Nanobody edits against YtxJ

The target is the bacillithiol system redox-active protein YtxJ from Weeksellaceae.

Target sequence: MSIFNNIFGGNSNGSSLKEFWNEIQSSEDLEAAVEASKLGKVVIFKHSTRCMISKTVLRNFERQIESESVDLLKFYYLDLLNHRDISNEIAQKFSVVHQSPQIVVIENSQVIHHASHDNIDLSLILAL

Starting nanobody, numbered sequentially along the chain: QVQLVESGGGLVQPGGSLRLSCAASGFTFVGIFRLHMGWFRQAPGQGLEAVAAIRINQGRTAYADSVKGRFTISRDNSKNTLYLQMNSLRAEDTAVYYCAADVLYSPSSTDTTNYWGQGTLVTVSS

In silico complex, binder last:
């Protein structure tokens, strides 16, 4: 738990996100993630919180992240139920058809890889 | 060794302004998987109060209700420095202000690491 959890308005008892996720909640957060991609690869995981397939894929991806050496990667999370407008913004900006669940990997402000559903695999990202 | 070094405190009249800085060393803002930074304050005889915070990677900010609209937190990644712009200062803003960081070095870590500065005194008095 972050020492800033209360001021961020988070529910420390109800938080299910792993601490390594940088949550995107606005267009400004997305722009910061794209800017960060100038210094290393940024992975955005688009997750549907009501979808059991999306939950399974997310959990499997998290296990890969925790078991691998993932230097120079930053992991961002987008809640599709609450932020569909941001998912549409990603699709429009990068010409990547929206899928759920989906990862989008950005480097130097450009998408270099995307995958959805059972094609989501951290080892493919590490090979880039 | 990680250090957070605050500066910019001092004596100011009510309605005045100050800018606090927090220079970080021992890590880089851009090199951290998940980094939260912010300011706490402690007035004499009071507990610590969170004042403002920023999720460094997103640039997303949050503020205590008592300072909203008057204080602005920001960072400069190239200078590895956190700022707090304090405007329209009031006597009740008098406190020692501490810079703090909540750092996740590895996604496999179960907990984060916390760092604290030594504090800088802000006195708002006529």
């Amino acid at each position: 738990m972050s020492i800033f959890n209360n001021i961020f308005g988070g529910n420390s008892n109800g938080s299910s996100l792993k601490e390594f996720w940088n949550e995107i909640q606005s267009s400004e957060d997305l722009e910061a993630a794209v800017e960060a991609s100038k210094l290393g690869k940024v992975v955005i995981f688009k997750h549907s919180t009501r979808c059991m397939i999306s939950k399974t894929v997310l959990r499997n991806f998290e296990r890969q992240i925790e078991s691998e050496s993932v230097d120079l990667l930053k992991f961002y999370y987008l809640d599709l139920l609450n932020h569909r407008d941001i998912s549409n913004e990603i699709a429009q900006k990068f010409s990547v058809v929206h899928q759920s669940p989906q990862i989008v990997v950005i480097e130097n402000s450009q998408v270099i890889h995307h995958a959805s559903h059972d094609n989501i695999d951290l080892s493919l990202i590490l090979a880039l | 060794q990680v250090q957070l070094v605050e500066s910019g405190g001092g004596l100011v009249q009510p309605g005045g302004s100050l800018r606090l800085s927090c220079a970080a060393s021992g890590f880089t803002f851009v090199g951290i998987f998940r980094l939260h930074m912010g300011w706490f304050r402690q007035a004499p005889g009071q507990g610590l109060e969170a004042v403002a915070a920023i999720r460094i990677n997103q640039g997303r900010t949050a503020y205590a209700d008592s300072v909203k609209g008057r204080f602005t937190i920001s960072r400069d990644n190239s200078k590895n420095t956190l700022y707090l712009q304090m405007n329209s200062l009031r006597a009740e803003d008098t406190a020692v202000y501490y810079c703090a960081a909540d750092v996740l070095y590895s996604p496999s870590s179960t907990d984060t690491t916390n760092y604290w500065g030594q504090g800088t005194l802000v006195t708002v008095s006529s």

Every structure and change in binding here is predicted by a computational model, not measured.

1. Q: Is predicted binding to the target worse or better with F33P? A: Better. In CDR1, binder F33 rests against target V70 and L73, and its backbone hydrogen bonds to target N22. Proline gives up the packing but keeps the bond, and binder P107 gains contact with target F75. Proline's rigidity may steady the loop in a useful shape. F33P joins the running best.

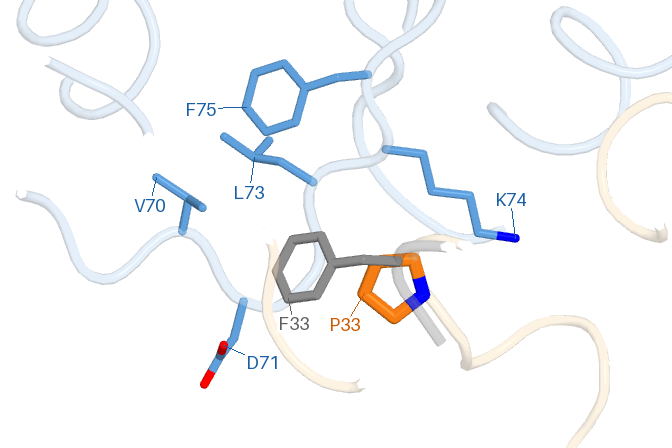
F33P, with the old side chain gray, the new one orange, and target V70, D71, L73, K74 and F75 blue. Throughout, dashed lines are the polar contacts of just the one model drawn; some don't hold up in repeat predictions, and the text doesn't count them.

2. Q: Assuming the N114D variant were built, would it be expected to beat the running best at binding? A: Probably not; it is predicted to fall far short. Either side chain at this CDR3 position touches target I3. However, binder D102 loses its hydrogen bond to the I3 backbone and gains one to target S2. The added negative charge may unsettle D102, and it offers little to a hydrophobic isoleucine.

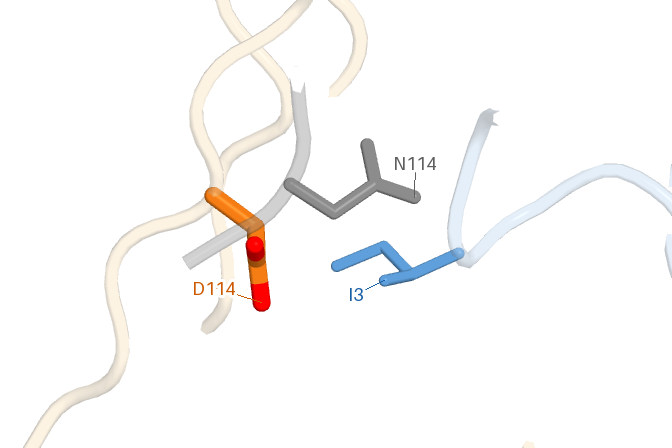
N114D, shown with target I3.

3. Q: Give me a call on P107Y: keep, cut, or indifferent? A: Cut; predicted binding worsens sharply. Binder P107, in CDR3, sits against a hydrophobic patch of target F20, V70 and F75. The tyrosine variant cannot be placed reliably, so its contacts are unknown. The patch may suit a compact ring, or the loop may depend on proline's stiffness.

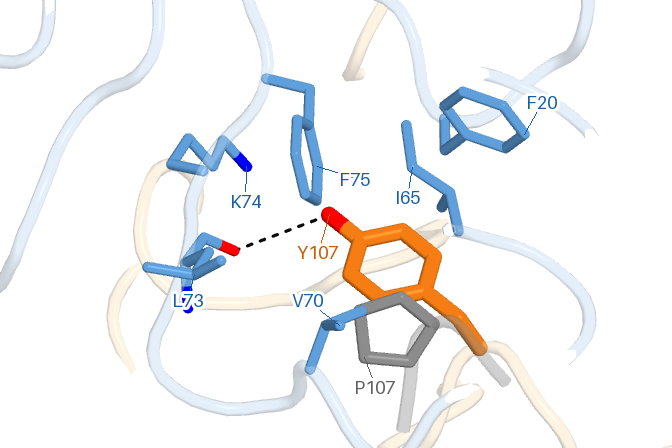
P107Y, shown with target F20, I65, V70, L73, K74 and F75.

4. Q: Does modelled binding get worse or better with S108F? A: Much worse. Binder S108, in CDR3, lies against target E66, and with phenylalanine the model finds no dependable arrangement of the complex. A large nonpolar ring is plausibly a poor substitute for a small polar group beside a glutamate.

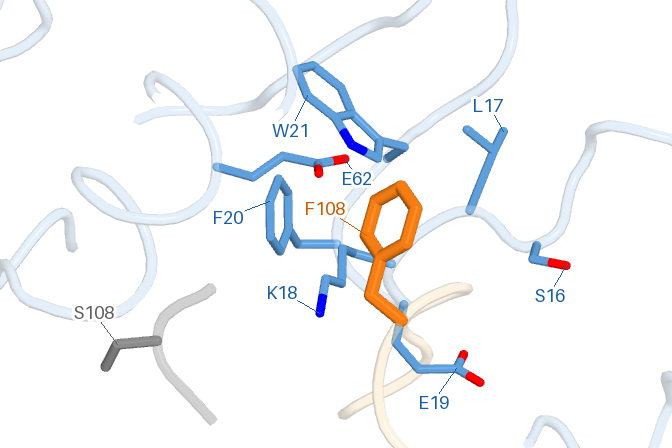
S108F, with the variant laid onto the earlier design's pose, shown with target S16 through W21 and E62.

5. Q: Would an N114L variant be expected to bind better than the running best? A: Probably not; it is predicted to fall short. Leucine keeps the contact with target I3, and binder F40 joins in. But binder H36 loses its hydrogen bond to target S2, while binder D102 loses its S2 packing and its bond to the I3 backbone. That backbone bond also disappears in round 2, suggesting that asparagine helps support it.

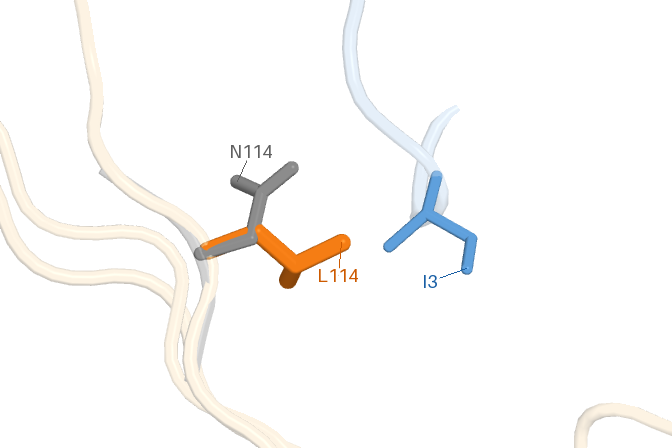
N114L, shown with target I3.

6. Q: What is the call on A101V: keep, cut, or indifferent? A: Cut; computed binding worsens greatly. Binder A101, in CDR3, only grazes target I3 and F4. Valine could in principle add hydrophobic contact, yet the variant has no trustworthy placement on the target. There may be too little room for a branched side chain.

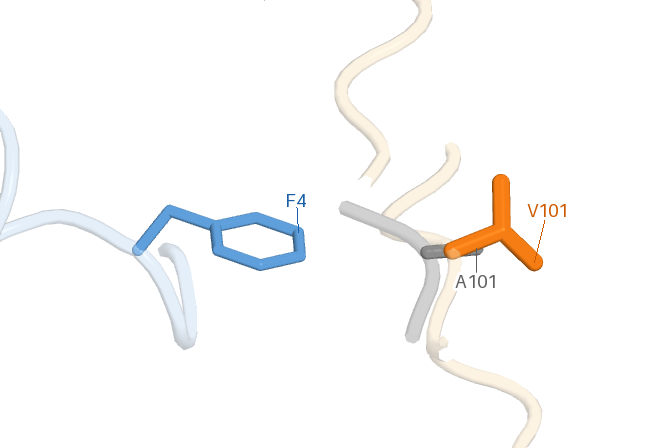
A101V, shown with target F4.

7. Q: Is binding predicted to be worse or better with A101I? A: Far worse. Isoleucine replaces the same alanine at the edge of target I3 and F4, and again the binding geometry is uncertain. Together with round 6, this suggests that a lightly contacting position can still be intolerant of bulk or branching.

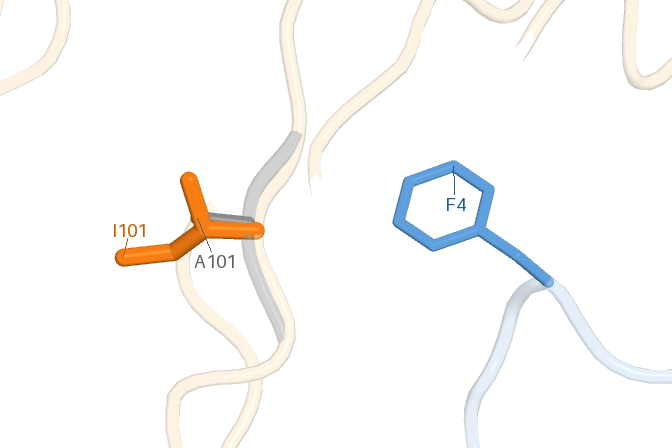
A101I, with the variant laid onto the earlier design's pose, shown with target F4.

8. Q: If the H36Y variant were built, should we expect it to outbind the running best? A: Probably not; the prediction puts it far behind. Binder H36, in CDR1, hydrogen bonds to target S2 and nestles against F4 and F8. Tyrosine keeps the aromatic contacts and reaches target M1, but drops the S2 bond. Binder R55 also leaves target F8, and binder N57 leaves target N22. The longer ring seems to displace other parts of the interface.

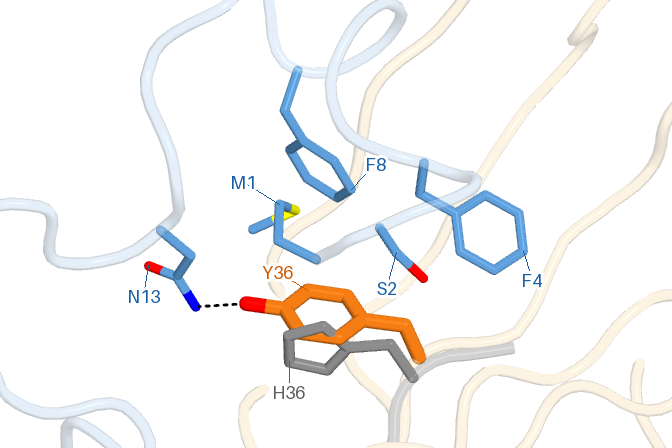
H36Y, shown with target M1, S2, F4, F8 and N13.

9. Q: Keep, cut, or indifferent on R60Q? A: Keep; predicted binding improves. Binder R60, in CDR2, forms a salt bridge with target D29 and both touches and hydrogen bonds to target Q25. Glutamine instead lies against D29 and hydrogen bonds to it and to the backbone of target E23. The shorter, neutral amide may fit these polar groups well enough to outweigh the lost charge pair. The running best now carries F33P/R60Q.

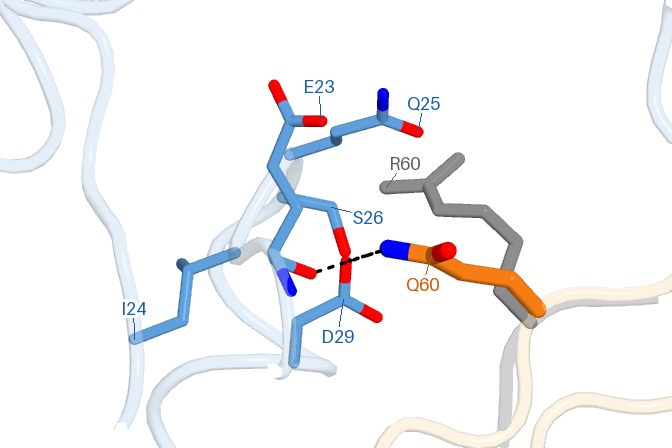
R60Q, shown with target E23, I24, Q25, S26 and D29.

10. Q: Is computed binding worse or better with Q60H? A: Worse. Histidine loses glutamine's hydrogen bonds to target E23 and D29, and merely brushes target F8, Q25 and D29. A new bond from binder S108 to the target E68 backbone apparently does not compensate. The rigid ring probably cannot reach the partners that the flexible amide does.

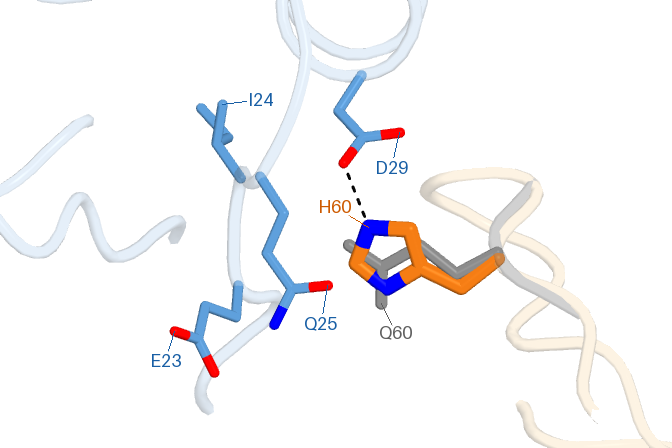
Q60H, shown with target E23, I24, Q25 and D29.

11. Q: Assuming R55N were made, would its predicted binding beat the running best? A: Probably not; it would trail by a wide margin. Binder R55, in CDR2, leans on target F8, whereas asparagine hardly reaches F8 or target E19. New bonds form elsewhere, but binder P33 loses its bond to target N22 and binder N57 lets go of target K74. Arginine's long reach to the aromatic ring may help hold the binder in register.

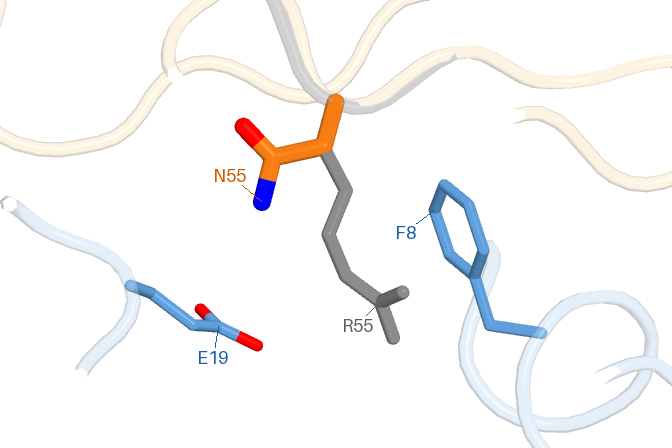
R55N, with the old binder laid onto the new pose, shown with target F8 and E19.

12. Q: Give me a call on D102S: keep, cut, or indifferent? A: Cut; modelled binding drops steeply. Binder D102, in CDR3, contacts target S2, I3 and F4 and hydrogen bonds to the I3 backbone. Serine retains only the S2 and F4 contacts, and binder Q58 loses its hold on target E23 and D29. Despite new backbone bonds elsewhere, serine seems too short to do aspartate's anchoring job.

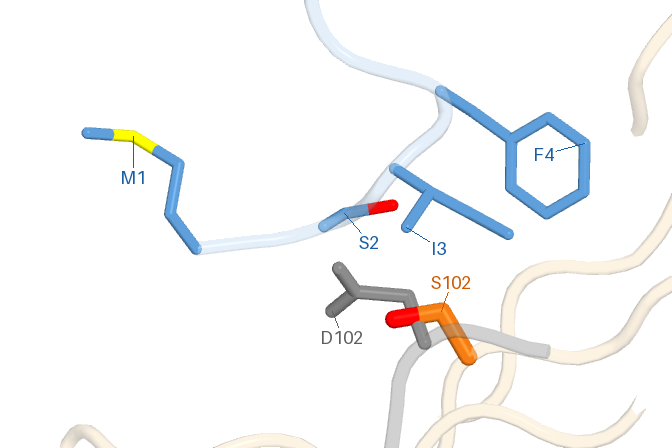
D102S, shown with target M1, S2, I3 and F4.

13. Q: With binder Q60 in place, is predicted binding worse or better with H36Y? A: Much worse. Tyrosine touches target S2 and F4 but lacks histidine's S2 hydrogen bond and F8 contact. Binder D102 also comes away from target I3, and Q60 loses its bond to the target E23 backbone. The missing S2 bond is shared with round 8, which suggests that histidine's polar geometry matters.

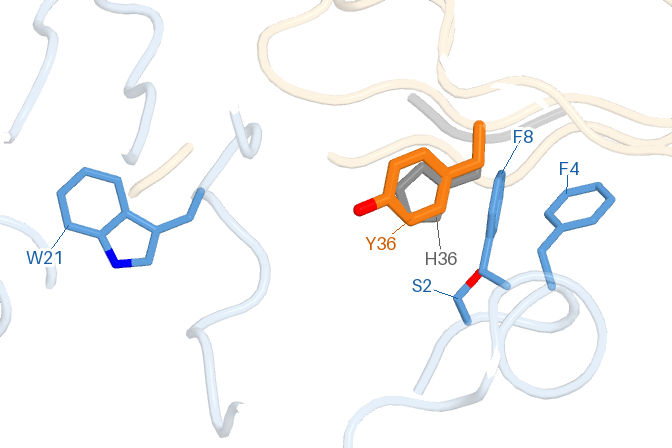
H36Y, shown with target S2, F4, F8 and W21.

14. Q: Would a T112S variant be expected to outbind the running best? A: Probably not; it is predicted to fall far short. Binder T112, in CDR3, only skims target M1, and serine makes no lasting target contact. Binder N57 loses its packing against target K74, and binder Q60 its bond to the target E23 backbone. The local contacts do not explain so large a drop.

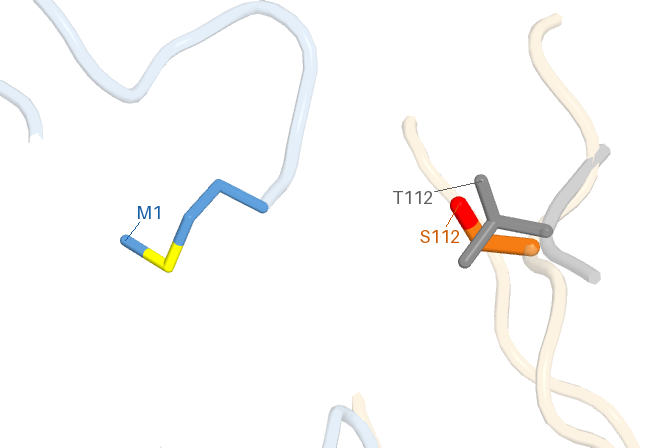
T112S, shown with target M1.

15. Q: What is the call on N57R: keep, cut, or indifferent? A: Cut; expected binding is far poorer. Binder N57, in CDR2, touches and hydrogen bonds to target N22 and K74. Arginine bonds instead to the backbones of target F20 and E23, and brings a positive charge close to K74. Binder V30 also loses target L39, and binder P33 its bond to N22. Charge repulsion and extra length are plausible causes.

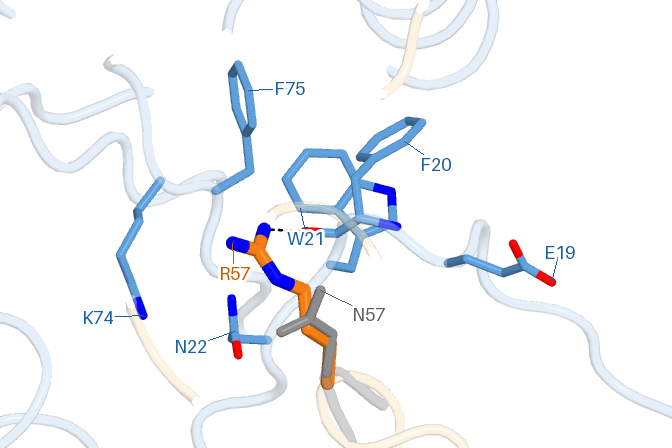
N57R, with the old binder laid onto the new pose, shown with target E19 through N22, K74 and F75.

16. Q: Is modelled binding worse or better with D102L? A: Far worse. The model cannot settle on how this variant sits, so no new contacts can be assigned. Leucine's side chain cannot hydrogen bond to the target I3 backbone as aspartate does. With round 12, this suggests that the position needs both reach and polarity.

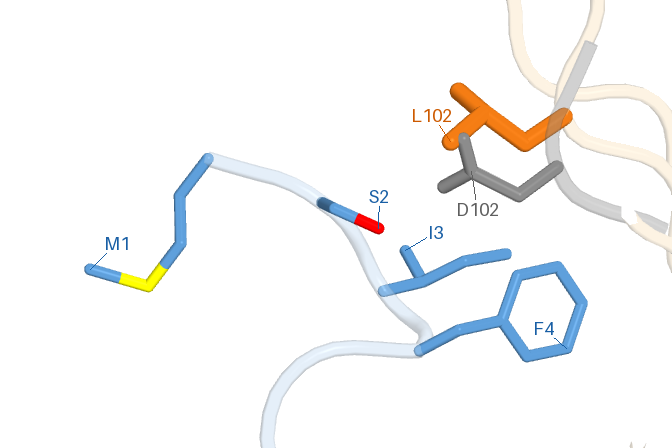
D102L, shown with target M1, S2, I3 and F4.

17. Q: Assuming the R34K variant were built, would it be expected to beat the running best? A: Probably not; its computed binding is much weaker. Lysine preserves this CDR1 position's salt bridge with target E19, and adds a bond to the E19 backbone and packing against E19 and target F20. Yet binder H36 loses its bond to target S2 and its contact with F8, and binder D102 loses its bond to target I3. The local gains appear to cost the binder its grip on the target's N-terminus.

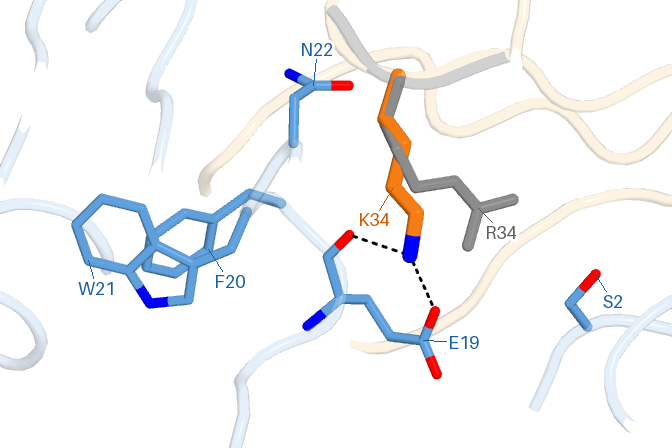
R34K, shown with target S2, E19, F20, W21 and N22.

The overall best design carries F33P/R60Q. It is predicted to bind far better than the starting nanobody, and its interface is modelled with confidence.

Final sequence: QVQLVESGGGLVQPGGSLRLSCAASGFTFVGIPRLHMGWFRQAPGQGLEAVAAIRINQGQTAYADSVKGRFTISRDNSKNTLYLQMNSLRAEDTAVYYCAADVLYSPSSTDTTNYWGQGTLVTVSS

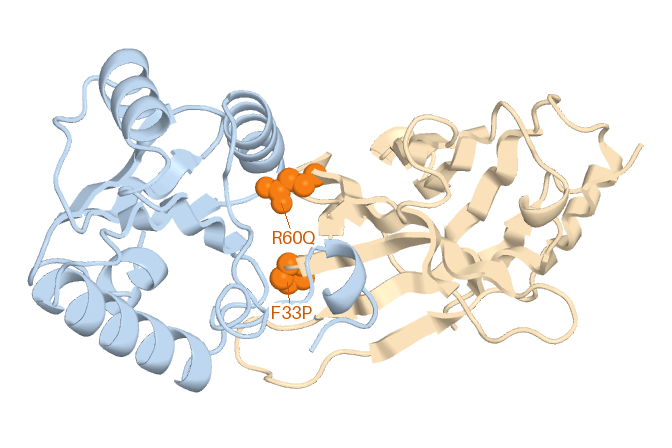
The final complex, with the target pale blue, the binder pale orange, and the F33P/R60Q side chains as orange spheres.

The predictions favor a binder that holds the target's N-terminal stretch with both packing and precise hydrogen bonds. Binder F40, A50, A53, R55, A62, N114 and W116 cover the hydrophobic target residues I3, F4, I7 and F8. Histidine at binder position 36 bonds to target S2, and aspartate at 102 bonds to the target I3 backbone.

Around target N22, E23, D29 and K74, the predictions favor neutral amides at binder positions 57, 58 and 60, along with proline at 33. Arginine is preferred over lysine at binder position 34, opposite target E19. Binder L104 and a compact P107 supply nonpolar contact around target F20.

The predictions argue against added bulk at binder positions 36, 101, 107 and 108, shorter side chains at 55, 102 and 112, aspartate or leucine at 114, and positive charge beside target K74. They also disfavor new local contacts that come at the expense of the hydrogen bonds to target S2 and I3.